# A nanobody against a RelE/ParE family toxin

A lone tryptophan, set on a strand, marked the site studied on this target, a type II toxin-antitoxin system RelE/ParE family toxin from Oxalobacteraceae. The binder was a 126-residue nanobody. All structures and outcomes here were computed, and none came from an assay.

Target sequence: MSNSSVKPARLAIRWSSTARRSLDRTIAHIHAEDASASQLVLRRLQNALDVIADQPGIGTLTDRRDTRRFPIPKTGHTIDYRVHQGEILVTRWARQRRKG

Starting nanobody: EVQLVESGGGLVQPGGSLRLSCAASGFTFDDNLMYWVRQAPGKGLEWVATIYPDGDTRYYVDSVKGRFTISRDNAKKSLYLQMNSLRAEDTAVYYCARREGFPFNIYNGEPRKLYRGQGTLVTVSS

Co-folded model of the target and the binder:
Amino acid sequence: MSNSSVKPARLAIRWSSTARRSLDRTIAHIHAEDASASQLVLRRLQNALDVIADQPGIGTLTDRRDTRRFPIPKTGHTIDYRVHQGEILVTRWARQRRKG
Amino acid sequence: EVQLVESGGGLVQPGGSLRLSCAASGFTFDDNLMYWVRQAPGKGLEWVATIYPDGDTRYYVDSVKGRFTISRDNAKKSLYLQMNSLRAEDTAVYYCARREGFPFNIYNGEPRKLYRGQGTLVTVSS
């Protein structure tokens, strides 16, 4: 039996307004077709953010310094993020199709 | 009550193998990311591996890639860590862990709390 539940000393997550708007559009589109599917995407995203909070270096470095990219499993989307002063800033939510 | 009970630790020689198990109860195991974390003597917790609810997606700290395999059996509510090619630096107490349920706080959320069991000691020593 464990009662070691404490607030982890892990990085806080913040989102740029651009990334938030992109996610909002994606979720609204999916929700209009299938509300359960939109909740599943949000759960997969939360799981990915937990992984990134546990290991901020897990994403692939991009051509922008200190910015990493992490695919969200089974959603067809990626996020870009950077670690700045002990926080994680999500700067982009986008379809998993790259361009330079 | 949420319970996570680790087992399978012990003394093993370098290069040896060990399989850790974790029995989970008191929460919806099938919906949760599950983790192995470890704590070497005098050090903080180190994340070791993560496995997604359906068992398909797995992540590892670089120092264990290719040597450790995380797996789960949702029917048995059990989590496993197969550890091969063990090294002295793998000596630690290993904990099975999970995060809180699924609060929707995507945009400006604090990290969800991590719950862990009591741990099982792995000693790699010649």

Numbering is sequential along each chain and follows no antibody scheme. Every mutation was in the binder, and each variant was built on the running best.

## The acidic helix face and the CDR3 edge

Carrying Y35R, the binder formed a far stronger predicted interaction than the starting design. The CDR1 tyrosine had only grazed target D50 and D54, whereas arginine made salt bridges to both. These acids lie about a helical turn apart, which probably suited a long, positively charged side chain. Y35R was carried forward.

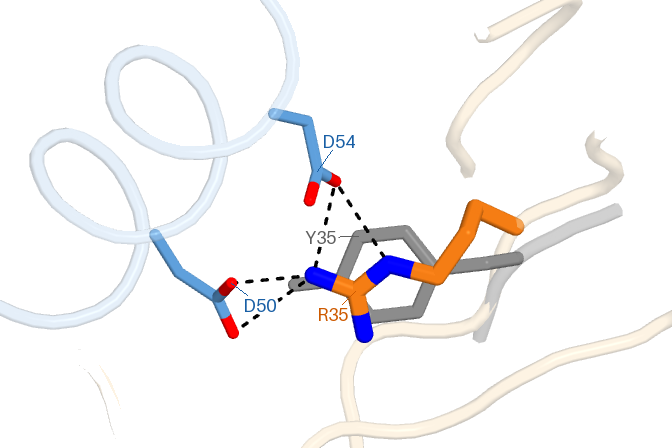
Y35R beside target D50 and D54, with the old side chain gray, the new one orange and target residues blue. The close-ups each come from a single predicted structure, whose polar contacts are dashed; the text goes by what most predictions agree on, which may be fewer bonds.

The predicted effect of E110D with P111N was neutral, and neither was kept. In CDR3, position 110 moved its salt bridge from target R10 to R14, while position 111 traded packing against target A53 for glancing contacts.

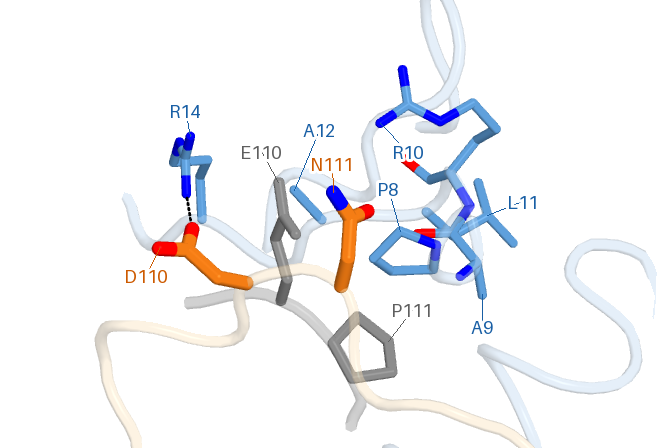
E110D and P111N near target R10, A12 and R14, with the old binder laid onto the new pose.

What F104Y did, basically, was leave predicted binding as it was. The CDR3 phenylalanine had rested against target I13 and L49, while tyrosine found no steady partner, suggesting that this packing was dispensable. Phenylalanine stayed.

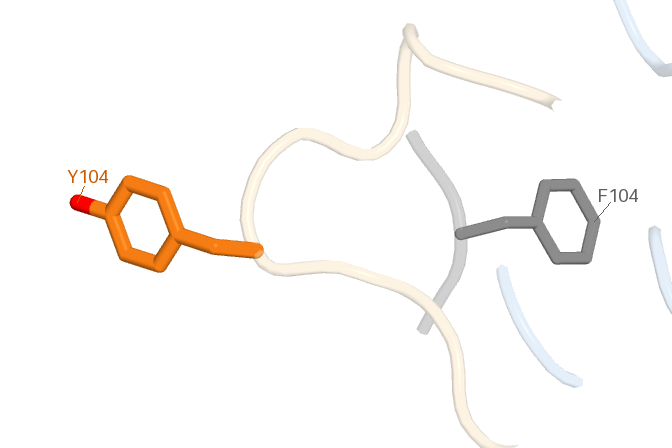
F104Y, with the old binder laid onto the new pose and no target residue close enough to draw.

Against the target, the T50L form was predicted to perform far worse than the running best. The CDR2 threonine had sat lightly by target V51 and D54, and leucine pressed against V51. Contacts alone did not explain the drop, though the larger side chain may have crowded this spot.

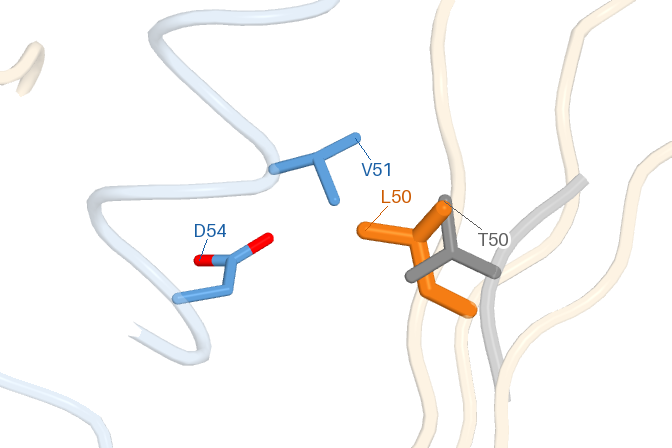
T50L beside target V51 and D54.

## The basic patch and the N-terminal stretch

The modelled grip of the variant with D54E and G109T tightened, and both mutations were carried forward. Binder position 54, in CDR2, switched its salt bridge from target K74 to R44, which binder D56 now reached too. Position 109, in CDR3, kept its backbone hydrogen bond with target I13. Glutamate's extra reach may have helped, but neither mutation was tried alone.

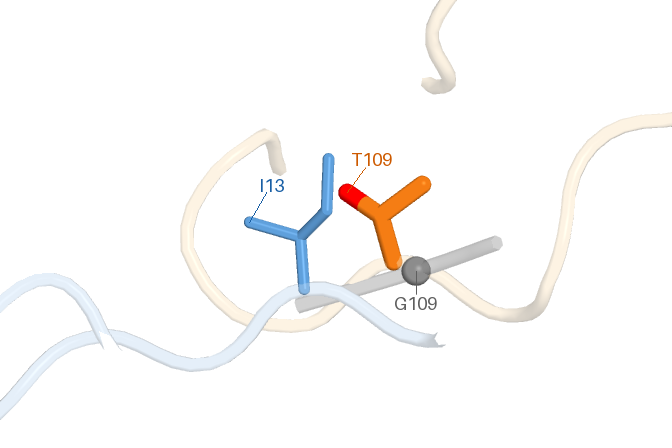
G109T beside target I13.

In the K113T variant, the predicted bond with the target was about as strong as in the running best. The CDR3 lysine had skimmed target A9 and threonine skimmed R10, so little seemed to be at stake. Lysine stayed.

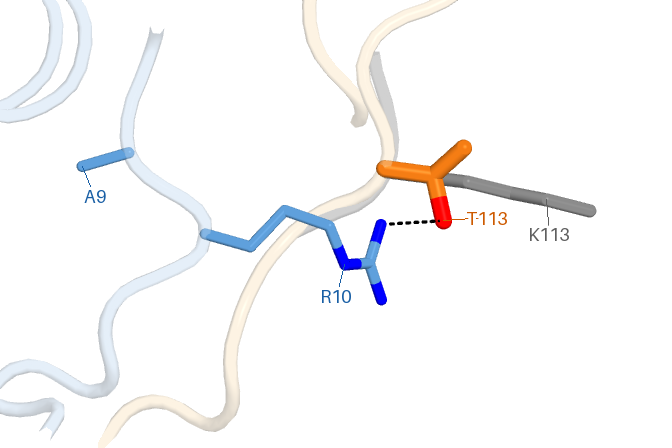
K113T near target A9 and R10.

Carrying D56Q, the binder roughly matched the running best in predicted binding. This CDR2 position lost its salt bridges to target R44 and K74, and binder E54 also let go of R44. The charge pairs apparently added little, perhaps because water competes for such groups. The mutation was not kept.

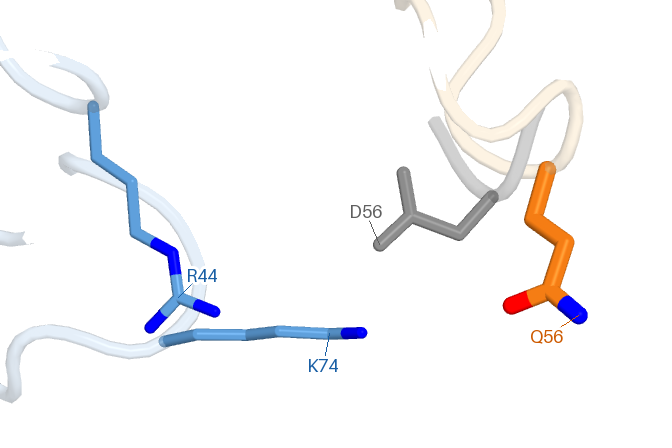
D56Q near target R44 and K74.

The effect of T57A on predicted binding was positive, and it joined the running best. The CDR2 threonine had hardly reached target R44 and P73, whereas alanine settled against P73, and binder Y52 gained a hydrogen bond to the target R44 backbone. A small nonpolar side chain plausibly let the loop sit closer to the proline ring.

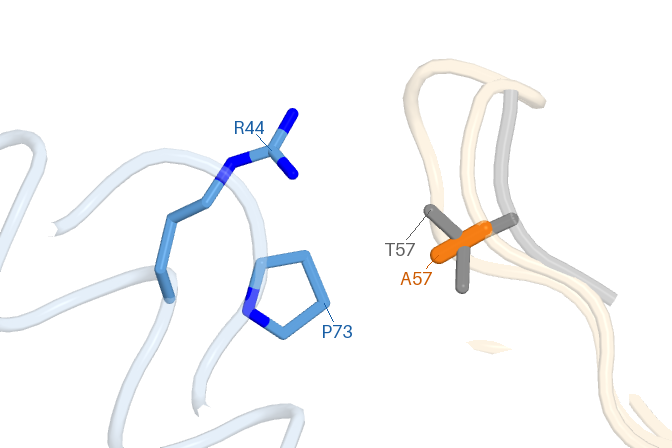
T57A near target R44 and P73.

E110R basically left computed binding unchanged and was set aside. Reversing this CDR3 charge replaced a salt bridge to target R14 with a faint contact to A12, suggesting that the bridge was optional.

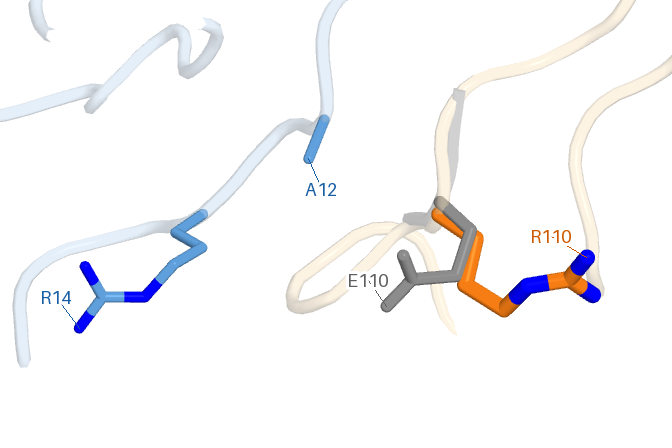
E110R near target A12 and R14.

## The hydrophobic patch and its neighbouring helix

The form with Y59N and P111A performed worse than the running best in the prediction. In CDR2, asparagine kept the tyrosine's contacts with target V51 and I58 but lost F70. In CDR3, proline had lain along target A9 to A12, while alanine met only R10. Either loss of nonpolar surface could have been responsible.

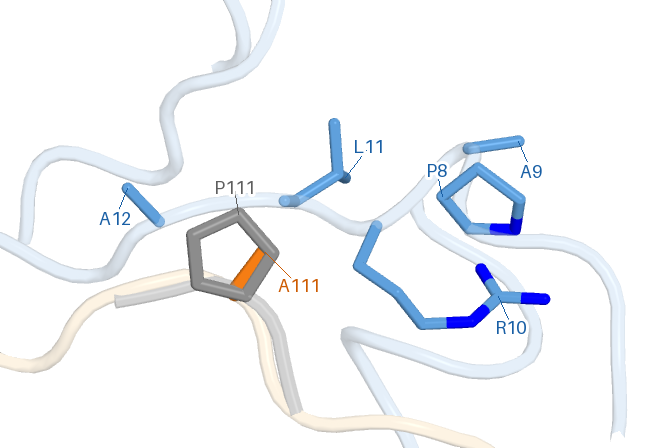
P111A along target P8 to A12.

The predicted grip of the T50R variant loosened sharply. By now the binder's threonine was hydrogen-bonded to target D54. Arginine instead lay against target V51, D54 and Q55 and hydrogen-bonded to Q55, forming no salt bridge. As with leucine, excess bulk was a likely cause.

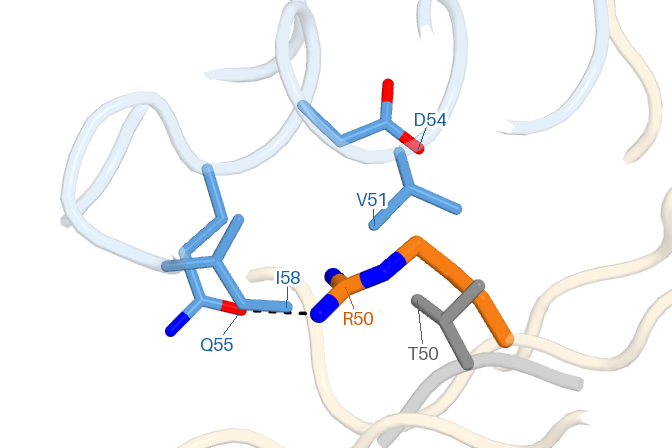
T50R among target V51, D54, Q55 and I58.

## The tryptophan strand

In the variant with I106N and Y107V, modelled binding was about as strong as in the running best, and neither CDR3 mutation was kept. Position 106 exchanged packing against target L45 and Q46 for a backbone hydrogen bond to Q46. Valine lost the tyrosine's hydrogen bond to target D24 but still met W15, R20 and L23, which may have sufficed.

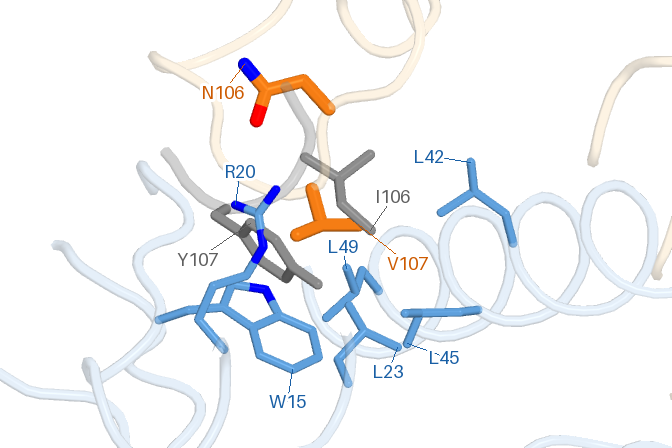
I106N and Y107V near target W15, R20, L23 and L45, with the old binder laid onto the new pose.

Carrying N108Y and K113T, the binder formed a predicted interaction comparable to that of the running best, which stayed unchanged. Tyrosine leaned on target R14, which the CDR3 asparagine had only brushed, and position 113 remained marginal. Binder L114 and Y115 also gained contacts near the target's N-terminus, without evident benefit.

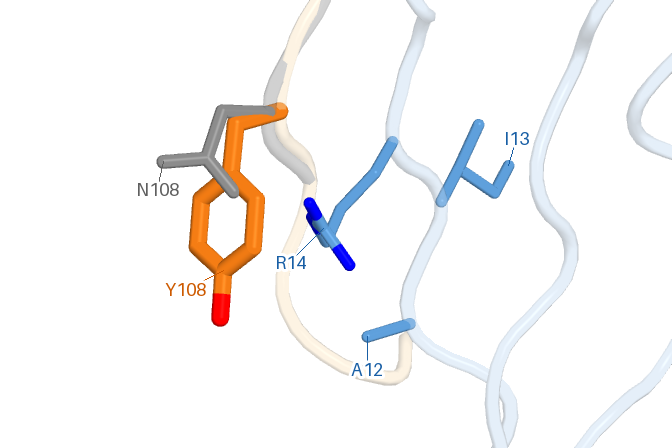
N108Y beside target A12, I13 and R14.

## The central helix and surrounding loops

The computed effect of Y52F was neutral, so tyrosine stayed. Removing this CDR2 hydroxyl eliminated hydrogen bonds to the backbone of target R44 and A48. The ring still lay against target R44, N47 and P73 and added V51, suggesting that its packing mattered more than the hydroxyl.

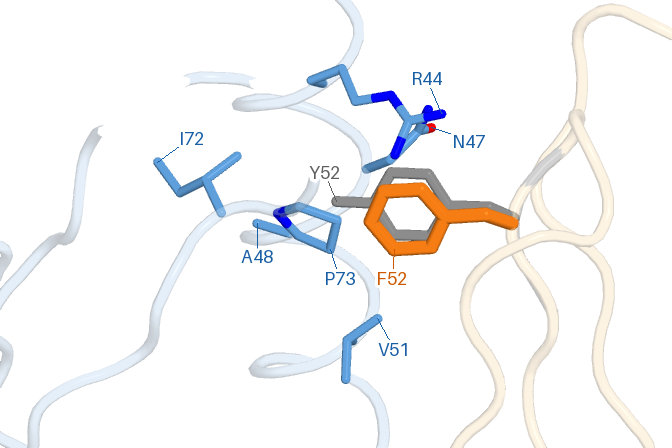
Y52F among target R44, N47, A48, V51 and P73.

What Y59I with P103T did was greatly reduce predicted binding. Isoleucine held target V51 but lost I58 and F70, and binder T50 and Y52 lost hydrogen bonds. Position 103, in CDR3, went from grazing target Q46 to no stable contact. The missing aromatic ring was a plausible cause, although removing proline could also have altered the loop.

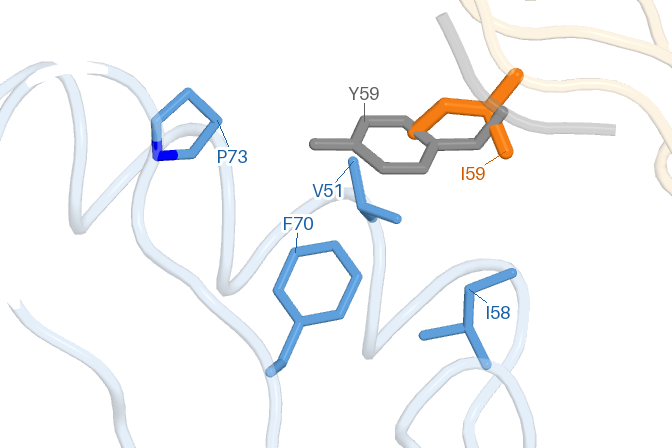
Y59I near target V51, I58, F70 and P73.

Against the target, the form with P53Q and R112Y was predicted to do worse than the running best. In CDR2, glutamine hydrogen-bonded to target N47, where proline had packed. In CDR3, tyrosine gave up the arginine's salt bridge to target D50 and backbone pairing with A9 for contacts with R10, A53 and D54. Losing positive charge by the acidic face may have hurt, but the mutations were not separated.

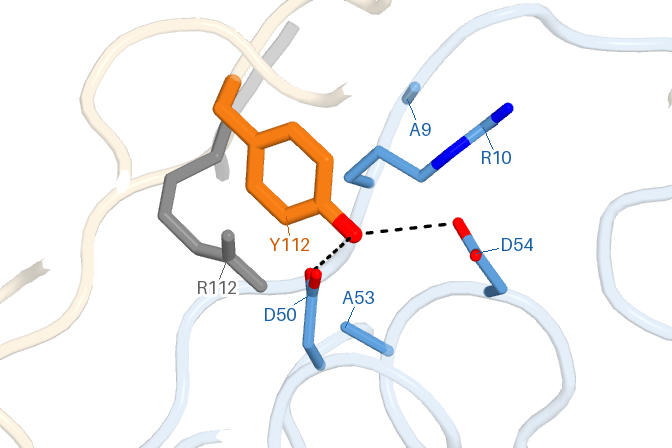
R112Y near target A9, R10, D50, A53 and D54.

The modelled grip of the Y52V variant loosened. Valine retained only target N47, losing the tyrosine's hydrogen bonds and its packing against R44 and P73, and binder A57 also came off P73. Since phenylalanine had been tolerated, the ring seemed to be the important feature.

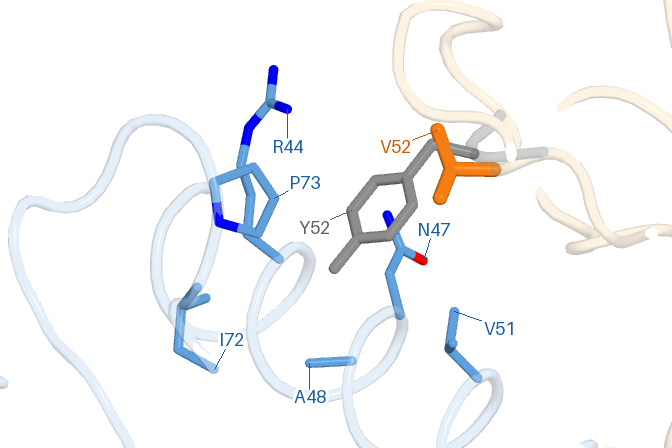
Y52V among target R44, N47, A48, V51 and P73.

In the K113H variant, predicted binding was on a par with the running best, and lysine stayed. It had only skirted target K7 to A9, and histidine made no lasting contact, again suggesting a peripheral position.

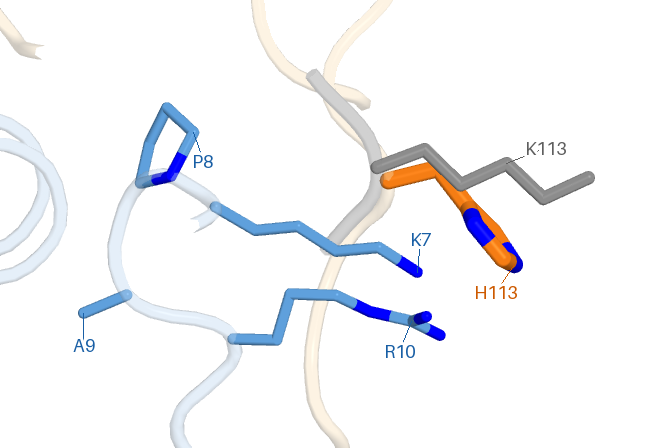
K113H near target K7, P8, A9 and R10.

## The whole interface

The overall best design carried Y35R, D54E, T57A and G109T. It was predicted to bind far better than the start, with a confidently modelled interface.

Final nanobody: EVQLVESGGGLVQPGGSLRLSCAASGFTFDDNLMRWVRQAPGKGLEWVATIYPEGDARYYVDSVKGRFTISRDNAKKSLYLQMNSLRAEDTAVYYCARREGFPFNIYNTEPRKLYRGQGTLVTVSS

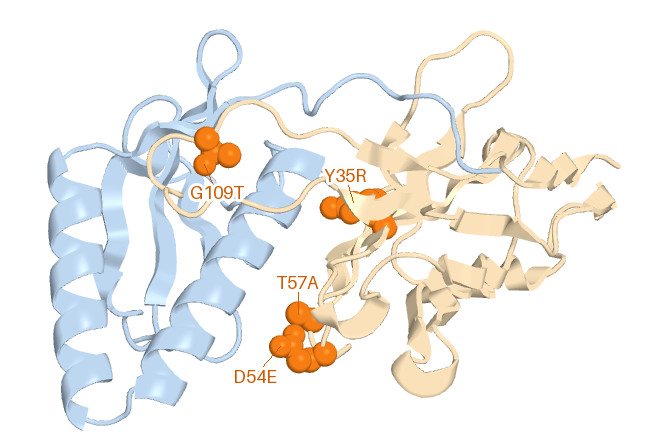
The final complex, with the target pale blue, the binder pale orange and side chains that differ from the start as orange spheres.

The predictions favored, most clearly, positive charge facing target D50 and D54, supplied by binder R35 alongside R99 and R112. In CDR2 they favored an aromatic ring at 52, compact threonine at 50 and alanine at 57 against target P73. Binder Y59 also seemed worth keeping over target V51, I58 and F70, although it was only changed in paired mutations. Likewise, binder E54 and T109 were supported only as a pair.

CDR3 paired its backbone with target A9, I13 and W15 and tolerated many side-chain changes, but added contacts at its edge brought no predicted gain. The predictions argued against bulk at binder position 50 and loss of the ring at 52 and, less certainly, against replacing Y59 or R112.